Designing an antibody Fv against a CdiA tRNA nuclease domain

The target is a tRNA nuclease CdiA C-terminal domain-containing protein from Adlercreutzia: MKSKGVIIIEPGVDVWPHEERTAEALAASGMTVRFLRRQEGDHIRTPDVVVDGERWEMKSPQSSDMDKVRKTLRSALGQSRNIIFDSRRIKGVPDFKIERELRKQAEAIRQIRRLVFVNKKREVIDIK

The starting Fv, numbered sequentially along each chain (H: marks heavy, L: light, and target residues have no prefix): VH: QVQLQQSGPGLVKPSGTLSLTCAVSGASIISDDYWSWVRQSPGRGLEWIGGISGSGRTHYSPSLKSRVTMSVDQPKNQFSLHLTSVTAADTAVYYCARVESDYLYWGQGTLVTVSS VL: DIQLTQSPSSLSVSVGDRVTITCRASQAIGDELAWYQQKPGKAPKLLLYAASNLESGVPSRFSGSGSGTDFTLTISSLQPEDFATYYCQHSSARWFFGGGTKVEIK

The two are predicted to dock like this:
Amino acid sequence: MKSKGVIIIEPGVDVWPHEERTAEALAASGMTVRFLRRQEGDHIRTPDVVVDGERWEMKSPQSSDMDKVRKTLRSALGQSRNIIFDSRRIKGVPDFKIERELRKQAEAIRQIRRLVFVNKKREVIDIK
Amino acid sequence: QVQLQQSGPGLVKPSGTLSLTCAVSGASIISDDYWSWVRQSPGRGLEWIGGISGSGRTHYSPSLKSRVTMSVDQPKNQFSLHLTSVTAADTAVYYCARVESDYLYWGQGTLVTVSS
Amino acid sequence: DIQLTQSPSSLSVSVGDRVTITCRASQAIGDELAWYQQKPGKAPKLLLYAASNLESGVPSRFSGSGSGTDFTLTISSLQPEDFATYYCQHSSARWFFGGGTKVEIK
């Protein structure tokens, strides 16, 4: 039986709705998600995130193009080897195709230490 | 298919409270969707007011945050907007919307006029 | 905060014309841009998402392009039913819309 996790937002951190929904799924699965202040000069608008004491990069792309999954994971590696990928904002592509592509890319991209998939049913799936 | 039906008074006195309700059919309001209000006026165009998640968390436009509250009525499958201390500048067409994948699917709109 | 600047604010055009509407973001937003079409007396409807993907049922004469700060909506051959106002929106930021572009048929 899993205990519910928590979401912790440091003072002054502006968390966008889609980021909060990803964190809600992770917390429901038992994780503690902490949002930290964003680094100045960062071109990427995702907040700095700590999950269970480790830094993670959260990605929630909107494109329906599966070719962009690899690009999204590569971009995330610039910030952390621990990656959360949420499919909620990908229209018209079923989760089984997205999960298959994520597993393919996790195997191909050895630099990824951990990859967690949050699907459209808000399930938290360990890919790597 | 999800349908949104708006209700509430079309006329509000200055300094009063604007109150609108959006009834949802074809989906549960407490599902994992996000529910939003947007208004449209000639002077401001489209302006996002705020939203409420299935877990009850709210997010409000910074310019309206001090005057706005939103709530969910789970038994009635509805969500509501309250905007206090209204002035003529709050005259607008108010839309509720379902937010799916961060895209808006809009209700029919309600003209609310703030006038003595 | 992200500002979205649409241009032009209005167009007067003829059936069959190629129409181009631009949206500029005050900072880079990747491809997180949606376009909405609003006909008079009606609520806006989603037209394009993720800068270039067409919503279901949208005719192929509509297309979108751009990434980062500069985005374009194109209608390759305007039809009479395309008379409307078009809005861009940063689809990850809940309160940022462009000012709109009204397309009027001559």

All structures and effects here come from comparing computed models, not from measurement.

1. What happens on changing H:tyrosine 105 to phenylalanine and L:glutamate 55 to arginine, when the first hydrogen-bonds to Lys91 and the second forms a salt bridge with it? Prediction: The variant is a poorer predicted binder than the starting design, which remains the incumbent. H:Phe105 only grazes Lys91, and L:Arg55 finds no stable partner. H:Glu100 picks up a salt bridge to the lysine, but this apparently cannot replace the lost hydroxyl and acid.

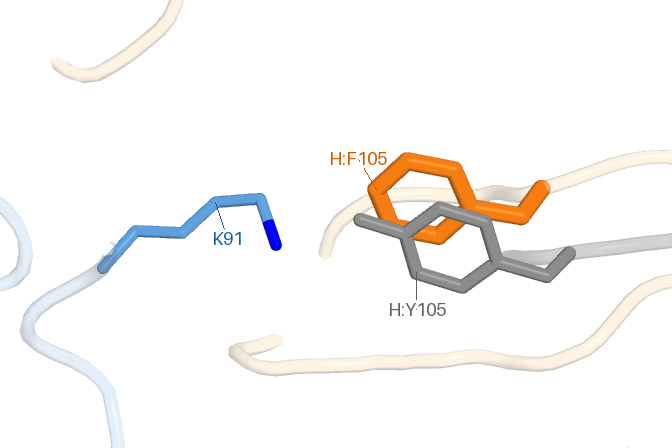
H:tyrosine 105 to phenylalanine beside Lys91, with the old side chain gray, the new one orange and the target blue. In every panel, a dashed line is a polar contact in that particular model; the text counts only contacts that most of the models share.

2. H:Asp32 bonds to Arg88 and rests against Arg122, H:Tyr105 and L:Tyr49 touch Lys91, and L:Ser92 meets Trp16 and Arg89. What follows from changing H:aspartate 32 to glutamate, H:tyrosine 105 to phenylalanine, L:tyrosine 49 to aspartate and L:serine 92 to methionine? Prediction: Predicted affinity decreases sharply. The Fv cannot be placed reliably on the target, so no single substitution can be blamed.

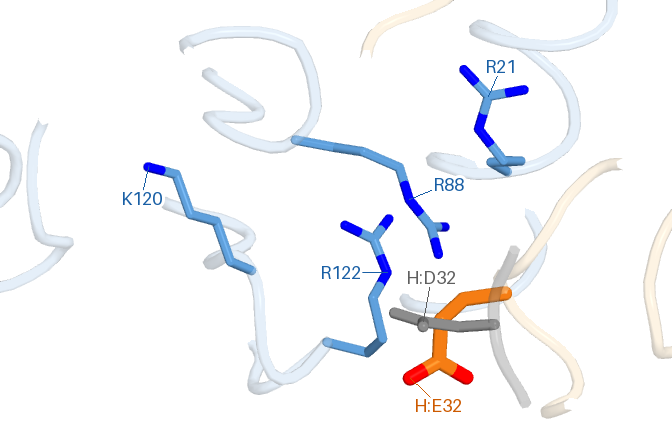
H:aspartate 32 to glutamate, with Arg21, Arg88, Lys120 and Arg122.

3. How does the design take H:arginine 57 to tyrosine, H:serine 101 to asparagine, H:aspartate 102 to glutamine and L:serine 92 to leucine? H:Arg57 pairs with Glu20, and the other three contact Arg89, with H:Ser101 also bonding to the Arg88 backbone. Prediction: The set is predicted to weaken binding greatly, and its pose is uncertain. Removing the charges behind two salt bridges is a plausible cause.

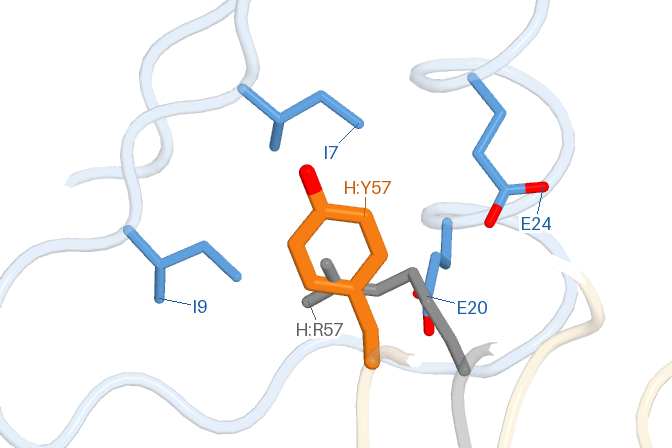
H:arginine 57 to tyrosine, with Ile7, Ile9, Glu20 and Glu24.

4. H:Asp33 forms a salt bridge with Arg88, and L:Glu55 another with Lys91. What is the effect of H:aspartate 33 to arginine with L:glutamate 55 to glycine? Prediction: This pair is predicted to be very harmful. No trustworthy pose emerges, but trading one acid for a positive charge and stripping away the other probably suits these basic residues badly.

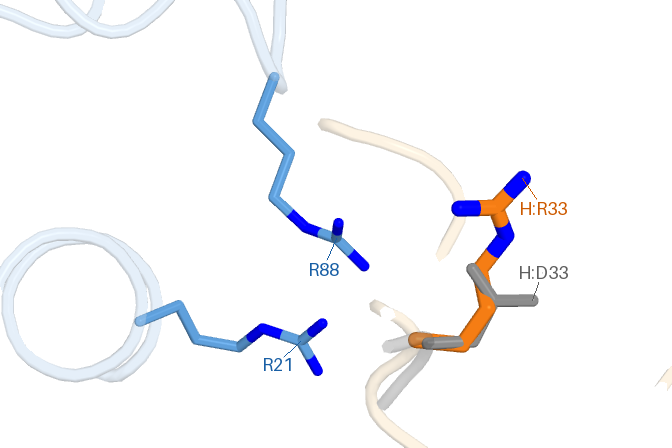
H:aspartate 33 to arginine, laid onto the earlier design's pose, with Arg21 and Arg88.

5. What about H:tyrosine 103 to phenylalanine, L:glutamate 55 to aspartate, L:serine 91 to methionine and L:arginine 94 to lysine? The first two contact Lys91, L:Ser91 hydrogen-bonds to Gln62, and L:Arg94 pairs with Asp14 and lies against Pro17. Prediction: The result is a much poorer predicted binder. Three substitutions are conservative, yet the binding mode becomes too uncertain for contacts to explain the loss.

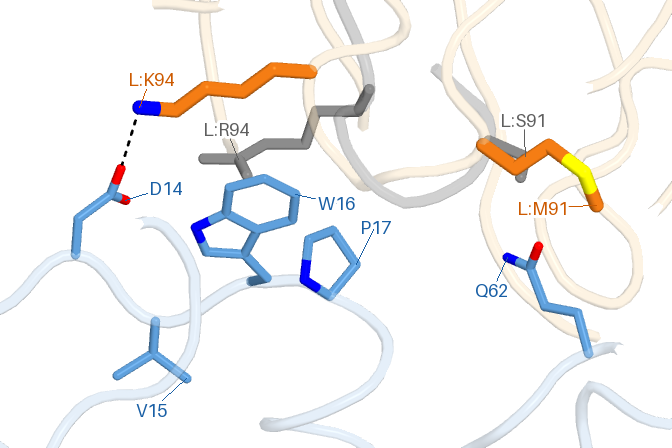
L:arginine 94 to lysine and L:serine 91 to methionine, with Asp14, Trp16, Pro17 and Gln62.

6. H:Arg57 makes a salt bridge with Glu20, while L:Tyr49 leans on Lys91. What comes of H:arginine 57 to asparagine and L:tyrosine 49 to aspartate? Prediction: Predicted affinity decreases steeply. H:Asn57 hydrogen-bonds to Glu24 and L:Asp49 forms a salt bridge with Lys91. These new bonds seem not to repay the loss of the Glu20 pairing, the aromatic packing, or both.

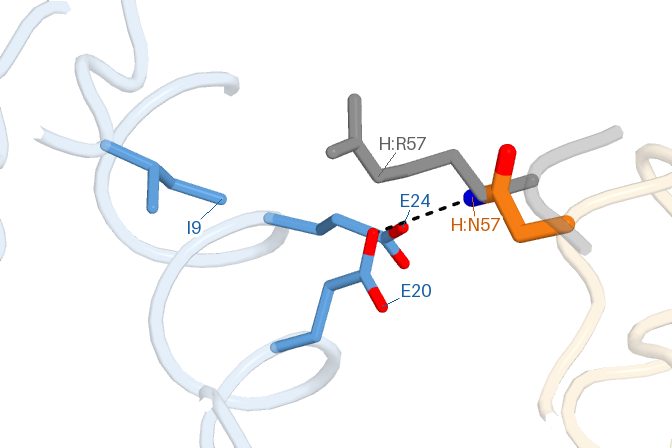
H:arginine 57 to asparagine, with Ile9, Glu20 and Glu24.

7. What does H:serine 101 to tyrosine do alone, where the serine bonds to the Arg88 backbone and touches Arg89? Prediction: It is predicted to strengthen binding, and the variant becomes the incumbent. H:Tyr101 lies against Arg89, Ile90 and Lys91 and makes a backbone hydrogen bond with Gln62, which H:Tyr103 now also touches. The ring probably helps by covering nonpolar parts of this loop that serine cannot reach.

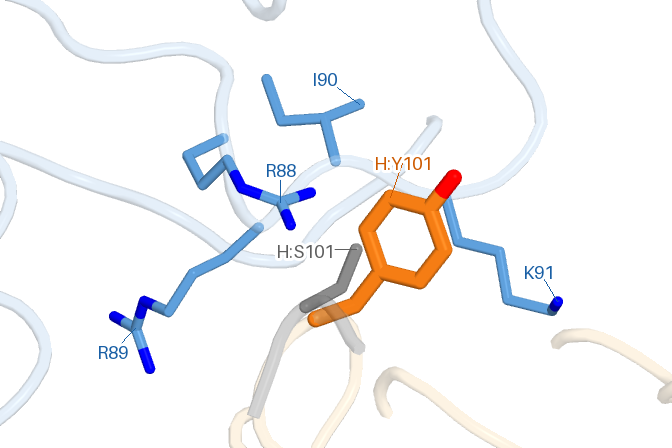
H:serine 101 to tyrosine, with Arg88, Arg89, Ile90 and Lys91.

8. In the incumbent, L:Trp95 rests on Pro17. How does L:tryptophan 95 to leucine fare? Prediction: The substitution is predicted to be very harmful. Leucine makes no lasting target contact. Despite some new contacts elsewhere, H:His59 also leaves Pro17, H:Arg57 loses a salt bridge to Glu24, and L:Ser91 loses a backbone bond with Gln62. The large ring may both cover the proline and position its neighbors.

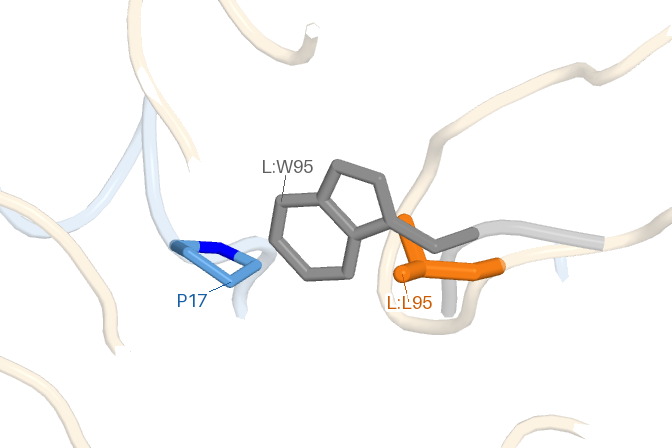
L:tryptophan 95 to leucine, beside Pro17.

9. What if the round changes H:tyrosine 101 to glutamine and H:aspartate 102 to asparagine? The tyrosine spans Arg89 to Lys91, and the aspartate pairs with Arg89. Prediction: Binding is predicted to weaken greatly, with no dependable pose. Two neutral amides likely cannot stand in for a ring and a negative charge, though their separate costs are unknown.

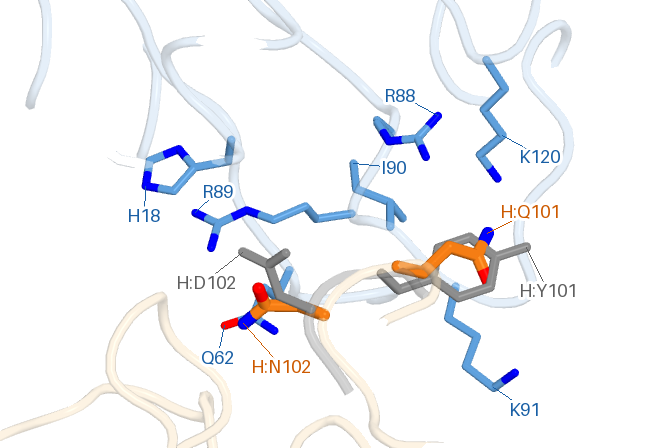
H:tyrosine 101 to glutamine and H:aspartate 102 to asparagine, with Gln62 and Arg88 through Lys91.

10. H:Arg57 bridges to both Glu20 and Glu24, and H:Tyr101 covers Arg89 to Lys91. Where do H:arginine 57 to aspartate and H:tyrosine 101 to phenylalanine lead? Prediction: They give a far poorer predicted binder. H:Phe101 keeps the tyrosine's contacts and adds Arg88, whereas H:Asp57 loses both salt bridges and sits close to the negative Glu24. The charge reversal is the likelier cause, although it is not tested alone.

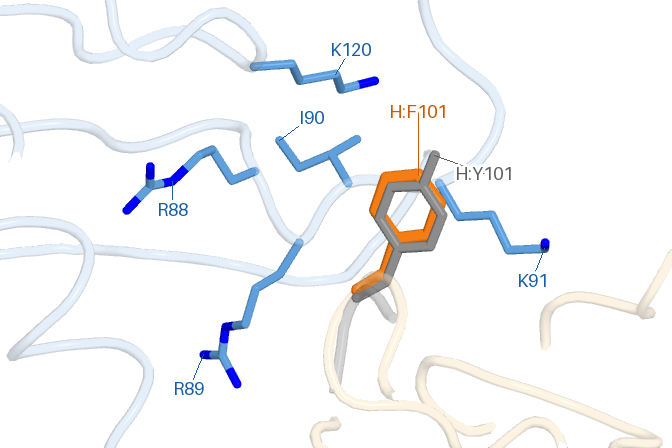
H:tyrosine 101 to phenylalanine, with Arg88 through Lys91 and Lys120.

11. H:Ser53 has no steady target contact, and L:Arg94 pairs with Asp14. What results from H:serine 53 to arginine with L:arginine 94 to histidine? Prediction: Predicted affinity increases, and both substitutions enter the incumbent. H:Arg53 packs against Arg21 despite their like charges and takes over the Glu24 salt bridge from H:Arg57. L:His94 has no stable partner, while L:Tyr49 and L:Ala50 gain contacts along Gln62 to Ser64. Arginine plausibly suits the acidic helix face, but the credit cannot be divided.

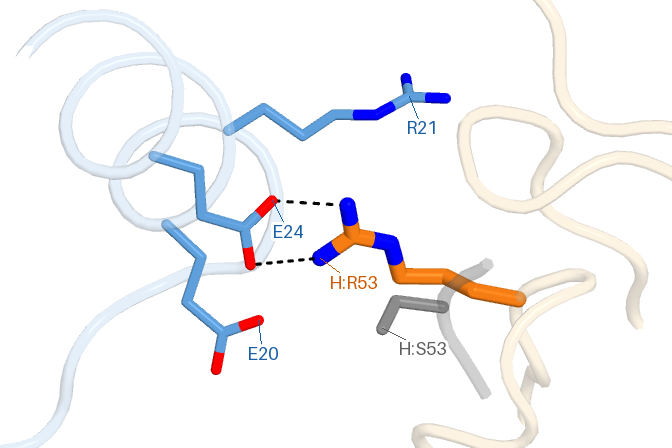
H:serine 53 to arginine, with Glu20, Arg21 and Glu24.

12. What is the effect of H:histidine 59 to arginine, H:tyrosine 103 to methionine, L:glutamate 32 to aspartate and L:alanine 93 to serine? H:His59 touches Pro17 and bonds to Glu20, while the others contact Gln62, Arg89 and Trp16, respectively. Prediction: Together they are predicted to be helpful, and all four are carried forward. H:Arg59 still touches Pro17, forms salt bridges with Asp14 and Glu20, and bonds to the Val15 backbone. H:Tyr34 gains contacts with Pro17 and Glu20, and H:Asp33 pairs with Arg88. L:Asp32 and L:Ser93 keep the old partners, while H:Met103 only brushes Gln62. An arginine linking two acids is an attractive explanation, though no variant isolates it.

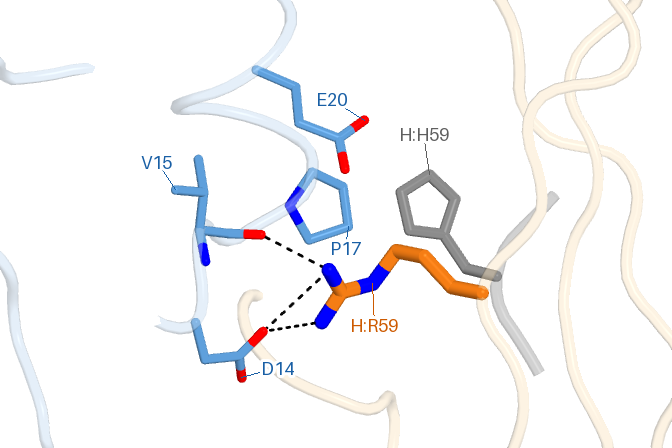
H:histidine 59 to arginine, with Asp14, Val15, Pro17 and Glu20.

13. H:Arg53 now pairs with Glu20 and Glu24, and H:Tyr101 still covers Arg89 to Lys91. What happens with H:arginine 53 to serine and H:tyrosine 101 to glycine? Prediction: Predicted affinity decreases markedly, and the Fv has no reliable placement. The pair presumably removes support from two separate patches, and glycine may also loosen its loop.

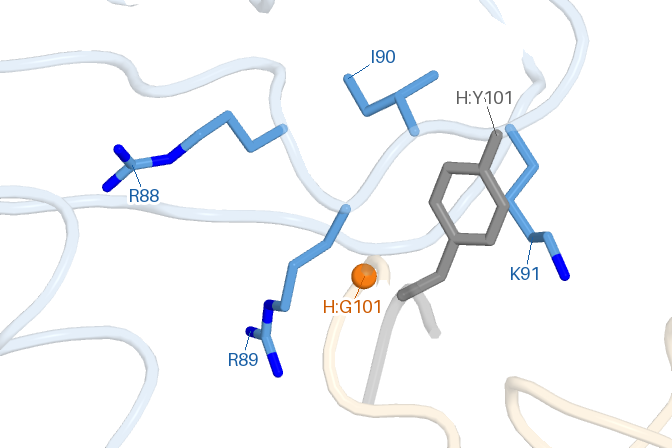
H:tyrosine 101 to glycine, with Arg88 through Lys91.

14. What does H:arginine 53 to aspartate do by itself, at the position that bridges to Glu20 and Glu24? Prediction: It is predicted to weaken binding. H:Asp53 makes no steady contact and H:Tyr34 loses its bond to Glu20, although H:Arg57 regains Glu24. This suggests that a long, positive side chain suits these glutamates better than a short acid.

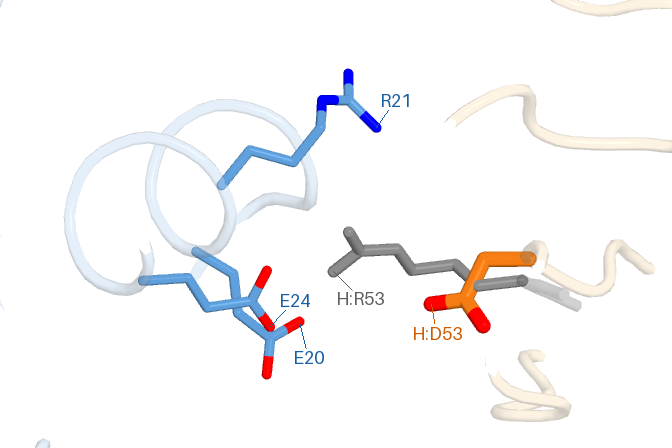
H:arginine 53 to aspartate, with Glu20, Arg21 and Glu24.

The best design is the incumbent from round 12, a far better predicted binder than the start, with a confidently modelled interface: VH: QVQLQQSGPGLVKPSGTLSLTCAVSGASIISDDYWSWVRQSPGRGLEWIGGIRGSGRTRYSPSLKSRVTMSVDQPKNQFSLHLTSVTAADTAVYYCARVEYDMLYWGQGTLVTVSS VL: DIQLTQSPSSLSVSVGDRVTITCRASQAIGDDLAWYQQKPGKAPKLLLYAASNLESGVPSRFSGSGSGTDFTLTISSLQPEDFATYYCQHSSSHWFFGGGTKVEIK

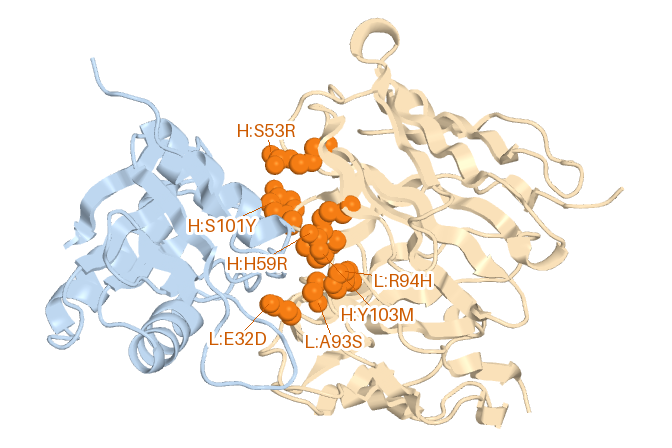
The final complex, with the target pale blue, the binder pale orange and side chains that differ from the start as orange spheres.

What does this target want from a binder? The predictions favor matching two oppositely charged patches. Asp14, Glu20 and Glu24 are best met by arginines at H:53, H:57 and H:59. Across the site, Arg88, Arg89, Lys91 and Lys68 pair with acids: H:Asp33, H:Asp102, L:Asp32, L:Glu55 and L:Asp31. Much of this evidence comes from combined substitutions or modelled contacts alone.

The clearest single-substitution results favor large aromatics: tyrosine at H:101 along Arg89 to Lys91, and tryptophan at L:95 on Pro17. The best model also keeps H:Tyr105 and L:Tyr49 at Lys91, and serines at L:91 to L:93 around Gln62 and Trp16. The predictions argue against acids at H:53 or H:57, against removing the acids that face Arg88, Arg89 and Lys91, and against shrinking the rings at H:101 and L:95.